# Reading an antibody interface on an archaeal thioredoxin-like protein

Our starting design is an antibody Fv whose heavy-chain CDR-H1 lies against a target helix, while CDR-H3 and the light chain gather around a polar loop. The target is a thioredoxin-like fold domain-containing protein from Archaea.

Target: MKTSSVRLKLKIFHGENCPNCPPAISLGKELAARGFYIEFICVDEVDGMAEAAFHMIQSTPSIIVVNHNDEEILSWRGKVPSMDEILPLLEALKNGRD

Starting design: VH: EVQLVESGGGLVQPKGSLKLSCAASGFTFSLFNMNWVRQAPGKGLEWVARILSKSRNYVTYYADSVKDRFTISRDDSQSMLYLQMNNLKTEDTAMYYCVRADFLYWGQGTSVTVSS VL: DIQMTQSPASLSASVGETVTITCRASGNINNRLAWFQQKQGKSPQLLVYNAKSLADGVPSRFSGSGSGTQYSLKINSLQPEDFGSYYCQHSYSNVYTFGGGTKLEIK

The two are predicted to dock like this:
Amino acid sequence: MKTSSVRLKLKIFHGENCPNCPPAISLGKELAARGFYIEFICVDEVDGMAEAAFHMIQSTPSIIVVNHNDEEILSWRGKVPSMDEILPLLEALKNGRD
Amino acid sequence: EVQLVESGGGLVQPKGSLKLSCAASGFTFSLFNMNWVRQAPGKGLEWVARILSKSRNYVTYYADSVKDRFTISRDDSQSMLYLQMNNLKTEDTAMYYCVRADFLYWGQGTSVTVSS
Amino acid sequence: DIQMTQSPASLSASVGETVTITCRASGNINNRLAWFQQKQGKSPQLLVYNAKSLADGVPSRFSGSGSGTQYSLKINSLQPEDFGSYYCQHSYSNVYTFGGGTKLEIK
């Protein structure tokens, strides 16, 4: 029996007038350096606004973890978690693979 | 190894009830949304219901064909998914699959037959 | 609700041929479209997600395409193990809907 796997994706929503966004972007860059798939989404751009609307993002920064169906698994809306909070959760989600 | 094992299927009369179970292992169950999908003999796939994870407040969604008759639930402490099926109809006859939210992992299914 | 119309309902083809299966949504699903393969008597398996992304372990002869309301699954150089049923599914809303399916049979 063949097994398939897909990567988790983190979407980090940010904007231009967002004083709390730099910590979210820094967290995303550190997670990317650890091998996580990170998408940075600027809500001041048309495509970013469309993504924010789809995920009902009402404020920035917001971070969501999605599966390949773009279904939210975890979110931090209007806030930024510490690495100590998010990393164990991401590792637990990865442990669902062969 | 991720595993999903359904049980509780069987033969039941119309208007009867049946509760399906799915035992999950090999992953952190409480972090995943879960689905039931069914397939009538010789027919295509039909999504039945899903229940969101604890972080999503266990919100539920149902196909119109089963709404108000079926209830999806979960017990994260036992890593179990359930489907309570009430007021069963012959058209509910199908193989019922437990499916993780990413649709990568499907159980082998449990067969439900609704017949007089 | 978004309806999924999958065609053809059945298809006969020979090993080595290239086939295309299509799925049309009644409204824009913004690439939230997956393809599944089901062998007789087995559980379905994911082939393609997000319209175009191949699941790990799926042979490269499979490919997905499309956008908006029109999507396709292409199978190049059919192999004996590719015969079976194929389903599309959207995940654009809180209710997931499968297409009606395509039986791919050996000619």

All the structures and binding effects we discuss are predictions, not laboratory measurements. Numbering is sequential along each chain.

The helix carries target A92 and L93, and the loop runs from N67 to E72. Heavy-chain R50 and R56 form salt bridges with target E71 and E72, respectively. We compare each mutant with the incumbent, the best design so far.

## Light-chain D56R

Light-chain D56R is computed to be unfavorable. The CDR-L2 aspartate packs against target S5 and hydrogen-bonds to it. With arginine, longer and oppositely charged, the antibody has no reliable predicted placement. We keep aspartate.

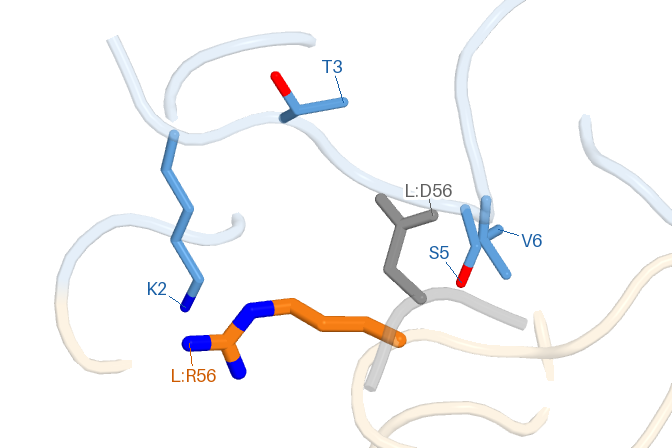
Light-chain D56R near target S5 and V6, with the old side chain gray, the new one orange and target residues blue. In every panel, a dashed line is a polar contact in that particular model; some don't hold up in repeat predictions, and the text doesn't count them.

## Light-chain N50Q

Light-chain N50Q is computed to be favorable and becomes the incumbent. In CDR-L2, asparagine only grazes target H68, whereas glutamine hydrogen-bonds to its backbone. The extra methylene probably brings the amide within reach.

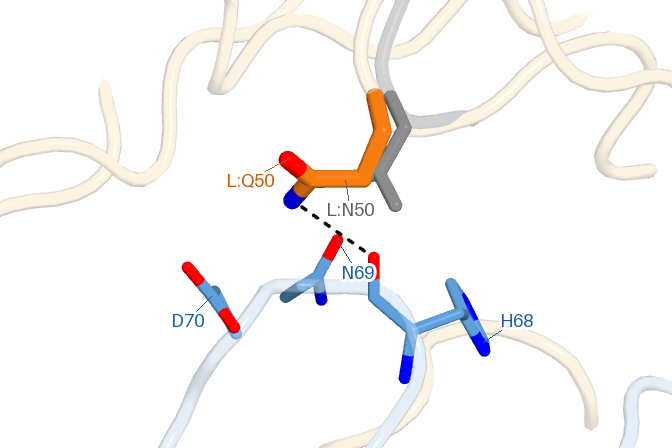
Light-chain N50Q with target H68, N69 and D70.

## Heavy-chain L104E

For heavy-chain L104E, the computed effect is unfavorable, so leucine stays. This CDR-H3 residue packs against target S4, S5, V6 and H68. Glutamate adds hydrogen bonds to the S5 and V6 backbone but gives up the V6 and H68 packing. Those bonds may not repay the cost of stripping water from a charge.

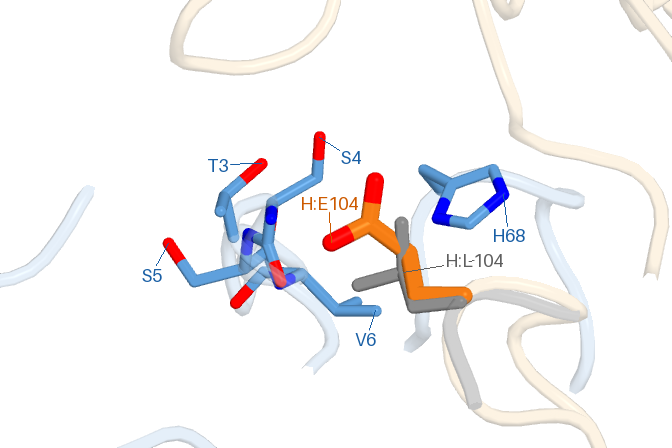
Heavy-chain L104E with target S4, S5, V6 and H68.

## Heavy-chain T28A/A101M

Heavy-chain T28A/A101M is computed to be favorable, and both substitutions carry forward. Position 28 in CDR-H1 merely brushes the target either way. In CDR-H3, methionine reaches hydrophobic target I73, and the backbone hydrogen bond at position 101 switches from target N69 to N67. The new packing is a plausible explanation, but we cannot separate the substitutions.

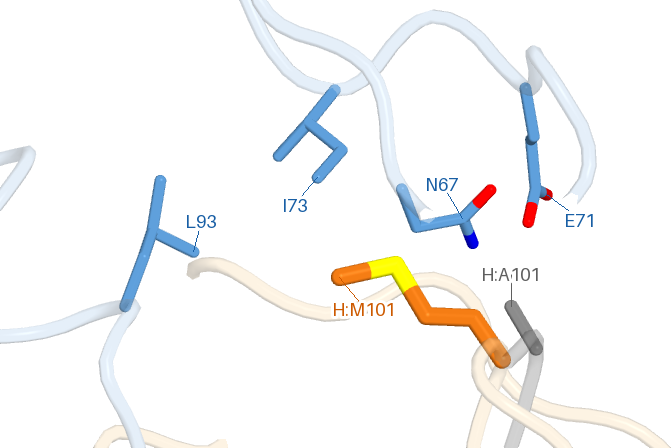
Heavy-chain A101M with target N67, E71, I73 and L93.

## Heavy-chain F32L and light-chain S91I

Together, heavy-chain F32L and light-chain S91I are computed to be favorable, giving a new incumbent. In CDR-H1, leucine packs on target I73 where phenylalanine meets L93. In CDR-L3, isoleucine trades serine's hydrogen bond to the target N69 backbone for added packing on E71. Closer aliphatic fit may help at either site.

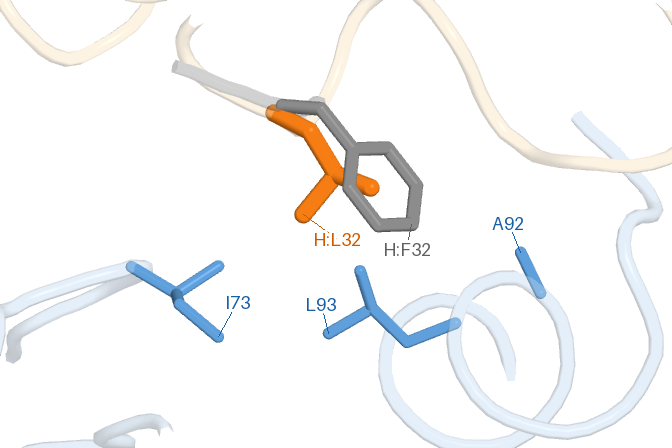
Heavy-chain F32L with target I73, A92 and L93.

## Heavy-chain S55P

Heavy-chain S55P is computed to be favorable and joins the incumbent. By now this CDR-H2 serine hardly reaches target I73 and L74. Proline rests its nonpolar ring on L74 and may also stiffen the loop. Elsewhere, heavy-chain R100 gains a hydrogen bond to the target S4 backbone.

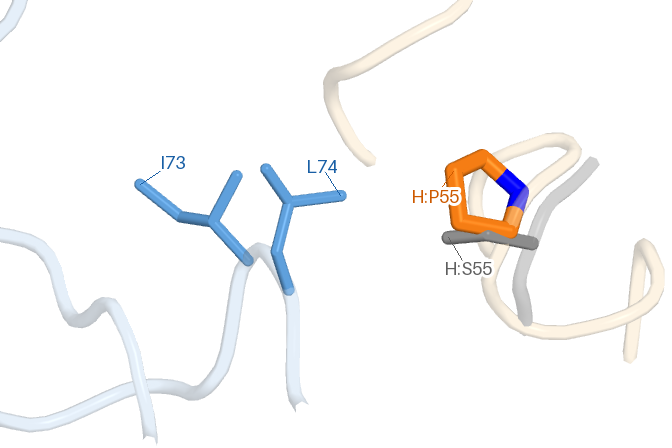
Heavy-chain S55P with target I73 and L74.

## Heavy-chain L31S and light-chain Y96I

Combining heavy-chain L31S with light-chain Y96I is computed to be unfavorable, and we keep neither. The CDR-H1 leucine covers target L89 and L93, while serine reaches only L93. In CDR-L3, isoleucine loses tyrosine's hydrogen bond and packing with target E71. Either loss could matter.

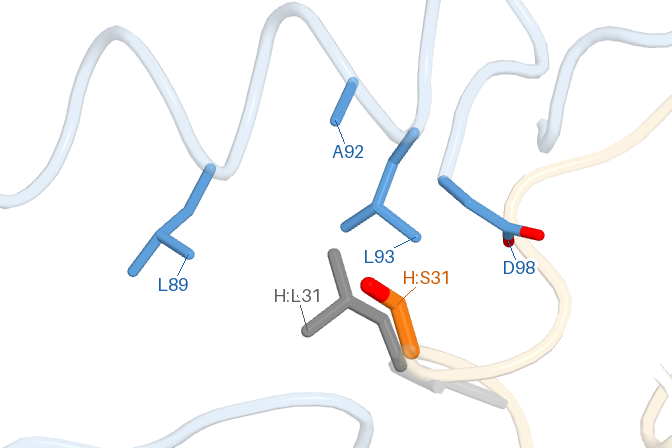
Heavy-chain L31S with target L89, A92 and L93.

## Heavy-chain M101L

Heavy-chain M101L is computed to be strongly unfavorable. Methionine packs on target E71 and I73; leucine keeps I73 but exchanges E71 for N67, and the antibody shifts. Both side chains are hydrophobic, so shape is the likely issue: a flexible, unbranched chain may fit where a branched one cannot. Methionine stays.

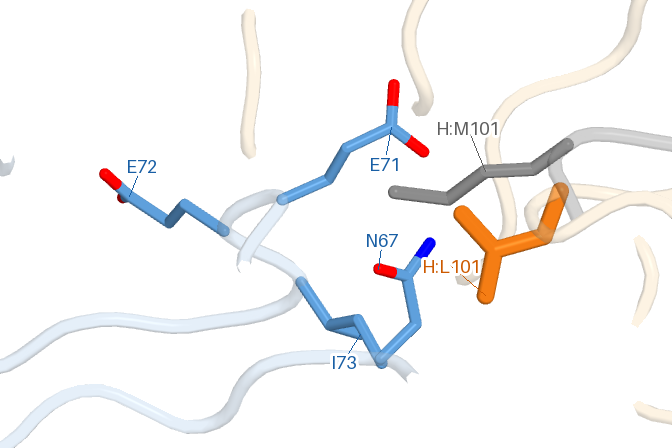
Heavy-chain M101L with target N67, E71 and I73.

## Heavy-chain R56F/M101P

The computed effect of heavy-chain R56F/M101P is strongly unfavorable, so the incumbent stands. Phenylalanine cannot reproduce the CDR-H2 arginine's salt bridge and backbone hydrogen bond to target E72, and proline lacks methionine's reach. No dependable binding arrangement emerges, leaving each substitution's share unclear.

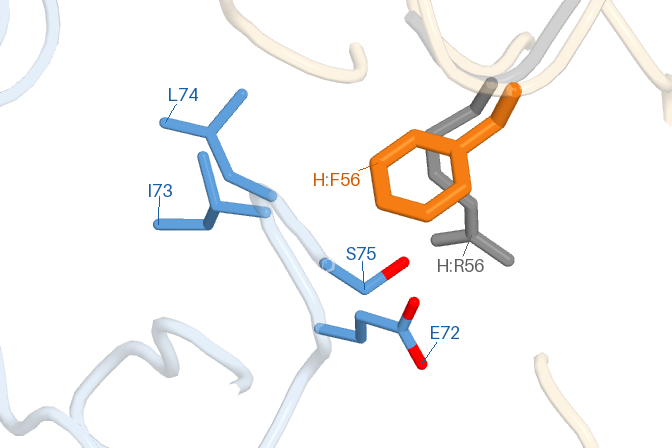
Heavy-chain R56F with target E72, I73 and L74.

## Heavy-chain D102Y and light-chain Y96K

Heavy-chain D102Y with light-chain Y96K is computed to be strongly unfavorable and is set aside. The CDR-H3 aspartate only skims target N67, H68 and N69, though a bulky ring there might crowd them. Lysine could in principle pair with target E71, but it replaces a tyrosine that already packs and hydrogen-bonds there. The mutant's placement is too uncertain to test either idea.

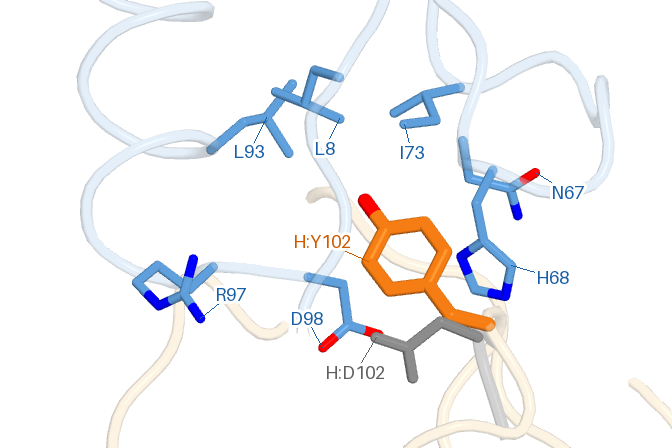
Heavy-chain D102Y with target N67, H68 and I73.

## Heavy-chain A28N/L32S

Heavy-chain A28N/L32S is computed to be unfavorable, and neither substitution stays. In the incumbent, alanine now packs on target A92, R97 and D98. Asparagine loses A92 but adds hydrogen bonds to D98 and the R97 backbone. Serine, meanwhile, abandons leucine's contacts with target V6, I73 and L93. The polar gains apparently fail to offset the lost hydrophobic packing.

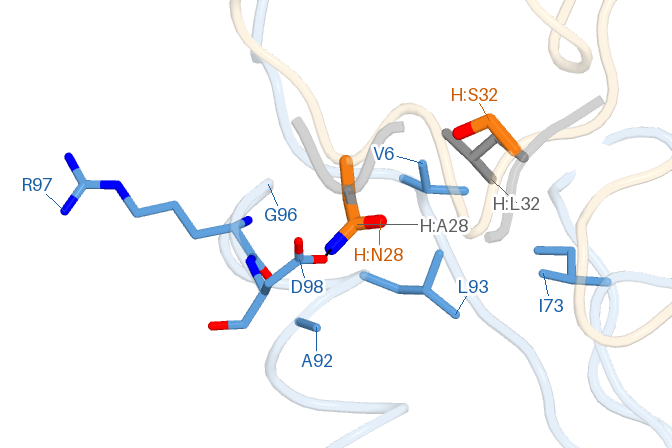
Heavy-chain A28N/L32S with target V6, I73, L93, R97 and D98.

## Heavy-chain F29Y

Heavy-chain F29Y is computed to be about neutral, so phenylalanine remains. This CDR-H1 ring only grazes target D98, and tyrosine makes no lasting contact. The added hydroxyl seems to find no partner on the target.

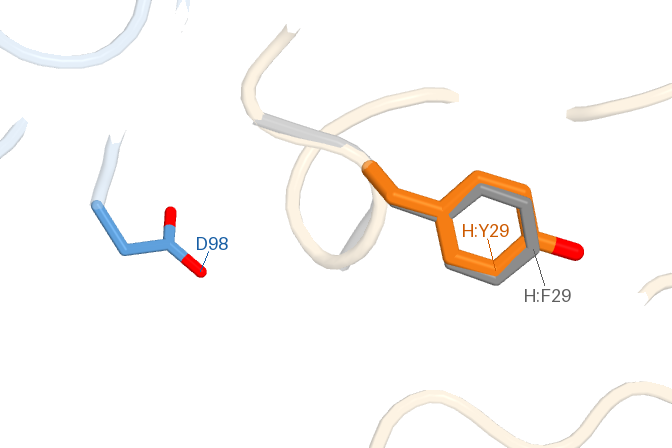
Heavy-chain F29Y near target D98.

## Heavy-chain A28I

On its own, heavy-chain A28I is computed to be unfavorable. Isoleucine keeps target A92 but loses the packing on R97 and D98 and the backbone hydrogen bond with G96. Nearby, heavy-chain S30 lets go of target D98. The branched bulk probably holds the target's tail away, and alanine stays.

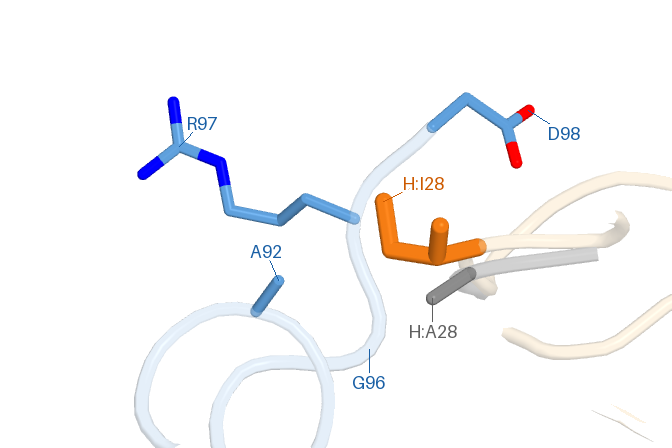
Heavy-chain A28I with target A92, G96, R97 and D98.

## Heavy-chain F29P/L32F

Heavy-chain F29P/L32F is computed to be strongly unfavorable, leaving the incumbent in place. Proline makes no steady contact and may distort CDR-H1. Phenylalanine at 32 keeps target L93 but loses V6 and I73, and the antibody shifts. This fits a preference for leucine, though proline could also be responsible.

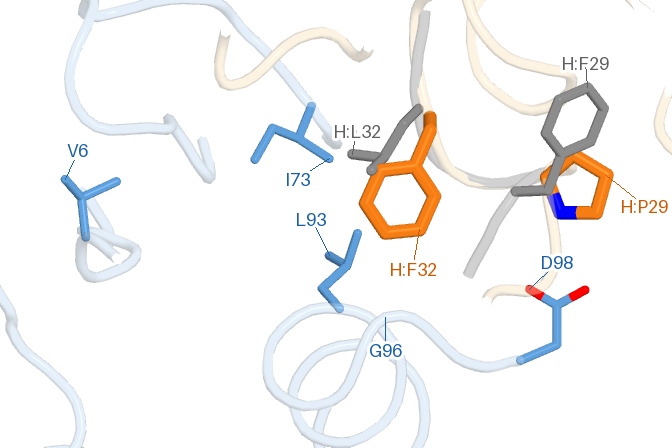
Heavy-chain F29P/L32F with target V6, I73, L93 and D98.

## Light-chain R32S/Y49L

Light-chain R32S/Y49L is computed to be unfavorable and is dropped. In CDR-L1, serine loses arginine's salt bridge with target D70 and its packing on F54. At framework position 49, leucine still meets target H68 but lacks the hydroxyl to hydrogen-bond with R7. Both losses plausibly contribute.

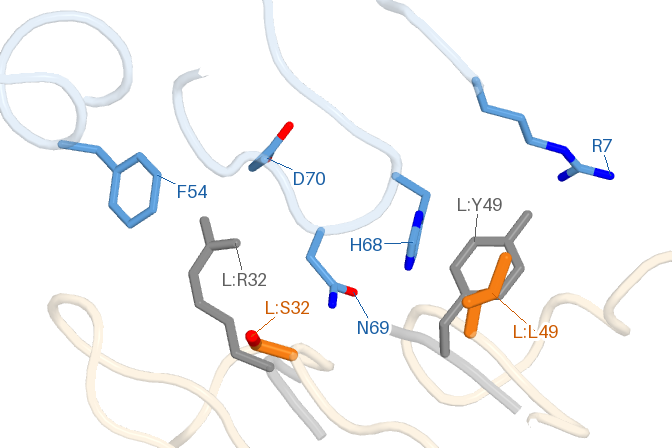
Light-chain R32S/Y49L with target R7, F54, H68 and D70.

## What this target wants

The best design carries heavy-chain T28A/F32L/S55P/A101M and light-chain N50Q/S91I. Its computed binding is far more favorable than the start's, with a confidently predicted interface.

Final design: VH: EVQLVESGGGLVQPKGSLKLSCAASGFAFSLLNMNWVRQAPGKGLEWVARILSKPRNYVTYYADSVKDRFTISRDDSQSMLYLQMNNLKTEDTAMYYCVRMDFLYWGQGTSVTVSS VL: DIQMTQSPASLSASVGETVTITCRASGNINNRLAWFQQKQGKSPQLLVYQAKSLADGVPSRFSGSGSGTQYSLKINSLQPEDFGSYYCQHIYSNVYTFGGGTKLEIK

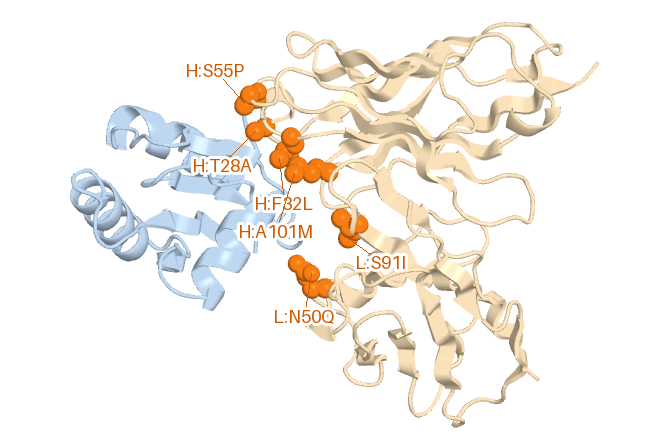
The whole final complex, with the target pale blue, the antibody pale orange and side chains that differ from the start as orange spheres.

The predictions favor well-fitted nonpolar side chains over target V6, I73, L74, L89 and L93, supplied by heavy-chain L31, L32, P55 and M101. Beside the target's C-terminal tail, they favor a small residue at heavy-chain 28. Target H68 is served by packing from heavy-chain L104 and a backbone hydrogen bond from light-chain Q50, while light-chain I91 packs on target N69 and E71.

The favored design also matches the target's charges. Light-chain R32 and heavy-chain R50 and R56 meet target D70, E71 and E72, respectively, and light-chain Y96 hydrogen-bonds to E71. Light-chain D56 and Y49 engage target R7.

Single substitutions argue against leucine at heavy-chain 101, isoleucine at heavy-chain 28, glutamate at heavy-chain 104 and arginine at light-chain 56. Evidence from paired substitutions is less specific, but the predictions generally discourage giving up a salt bridge, or trading snug hydrophobic packing for extra hydrogen bonds.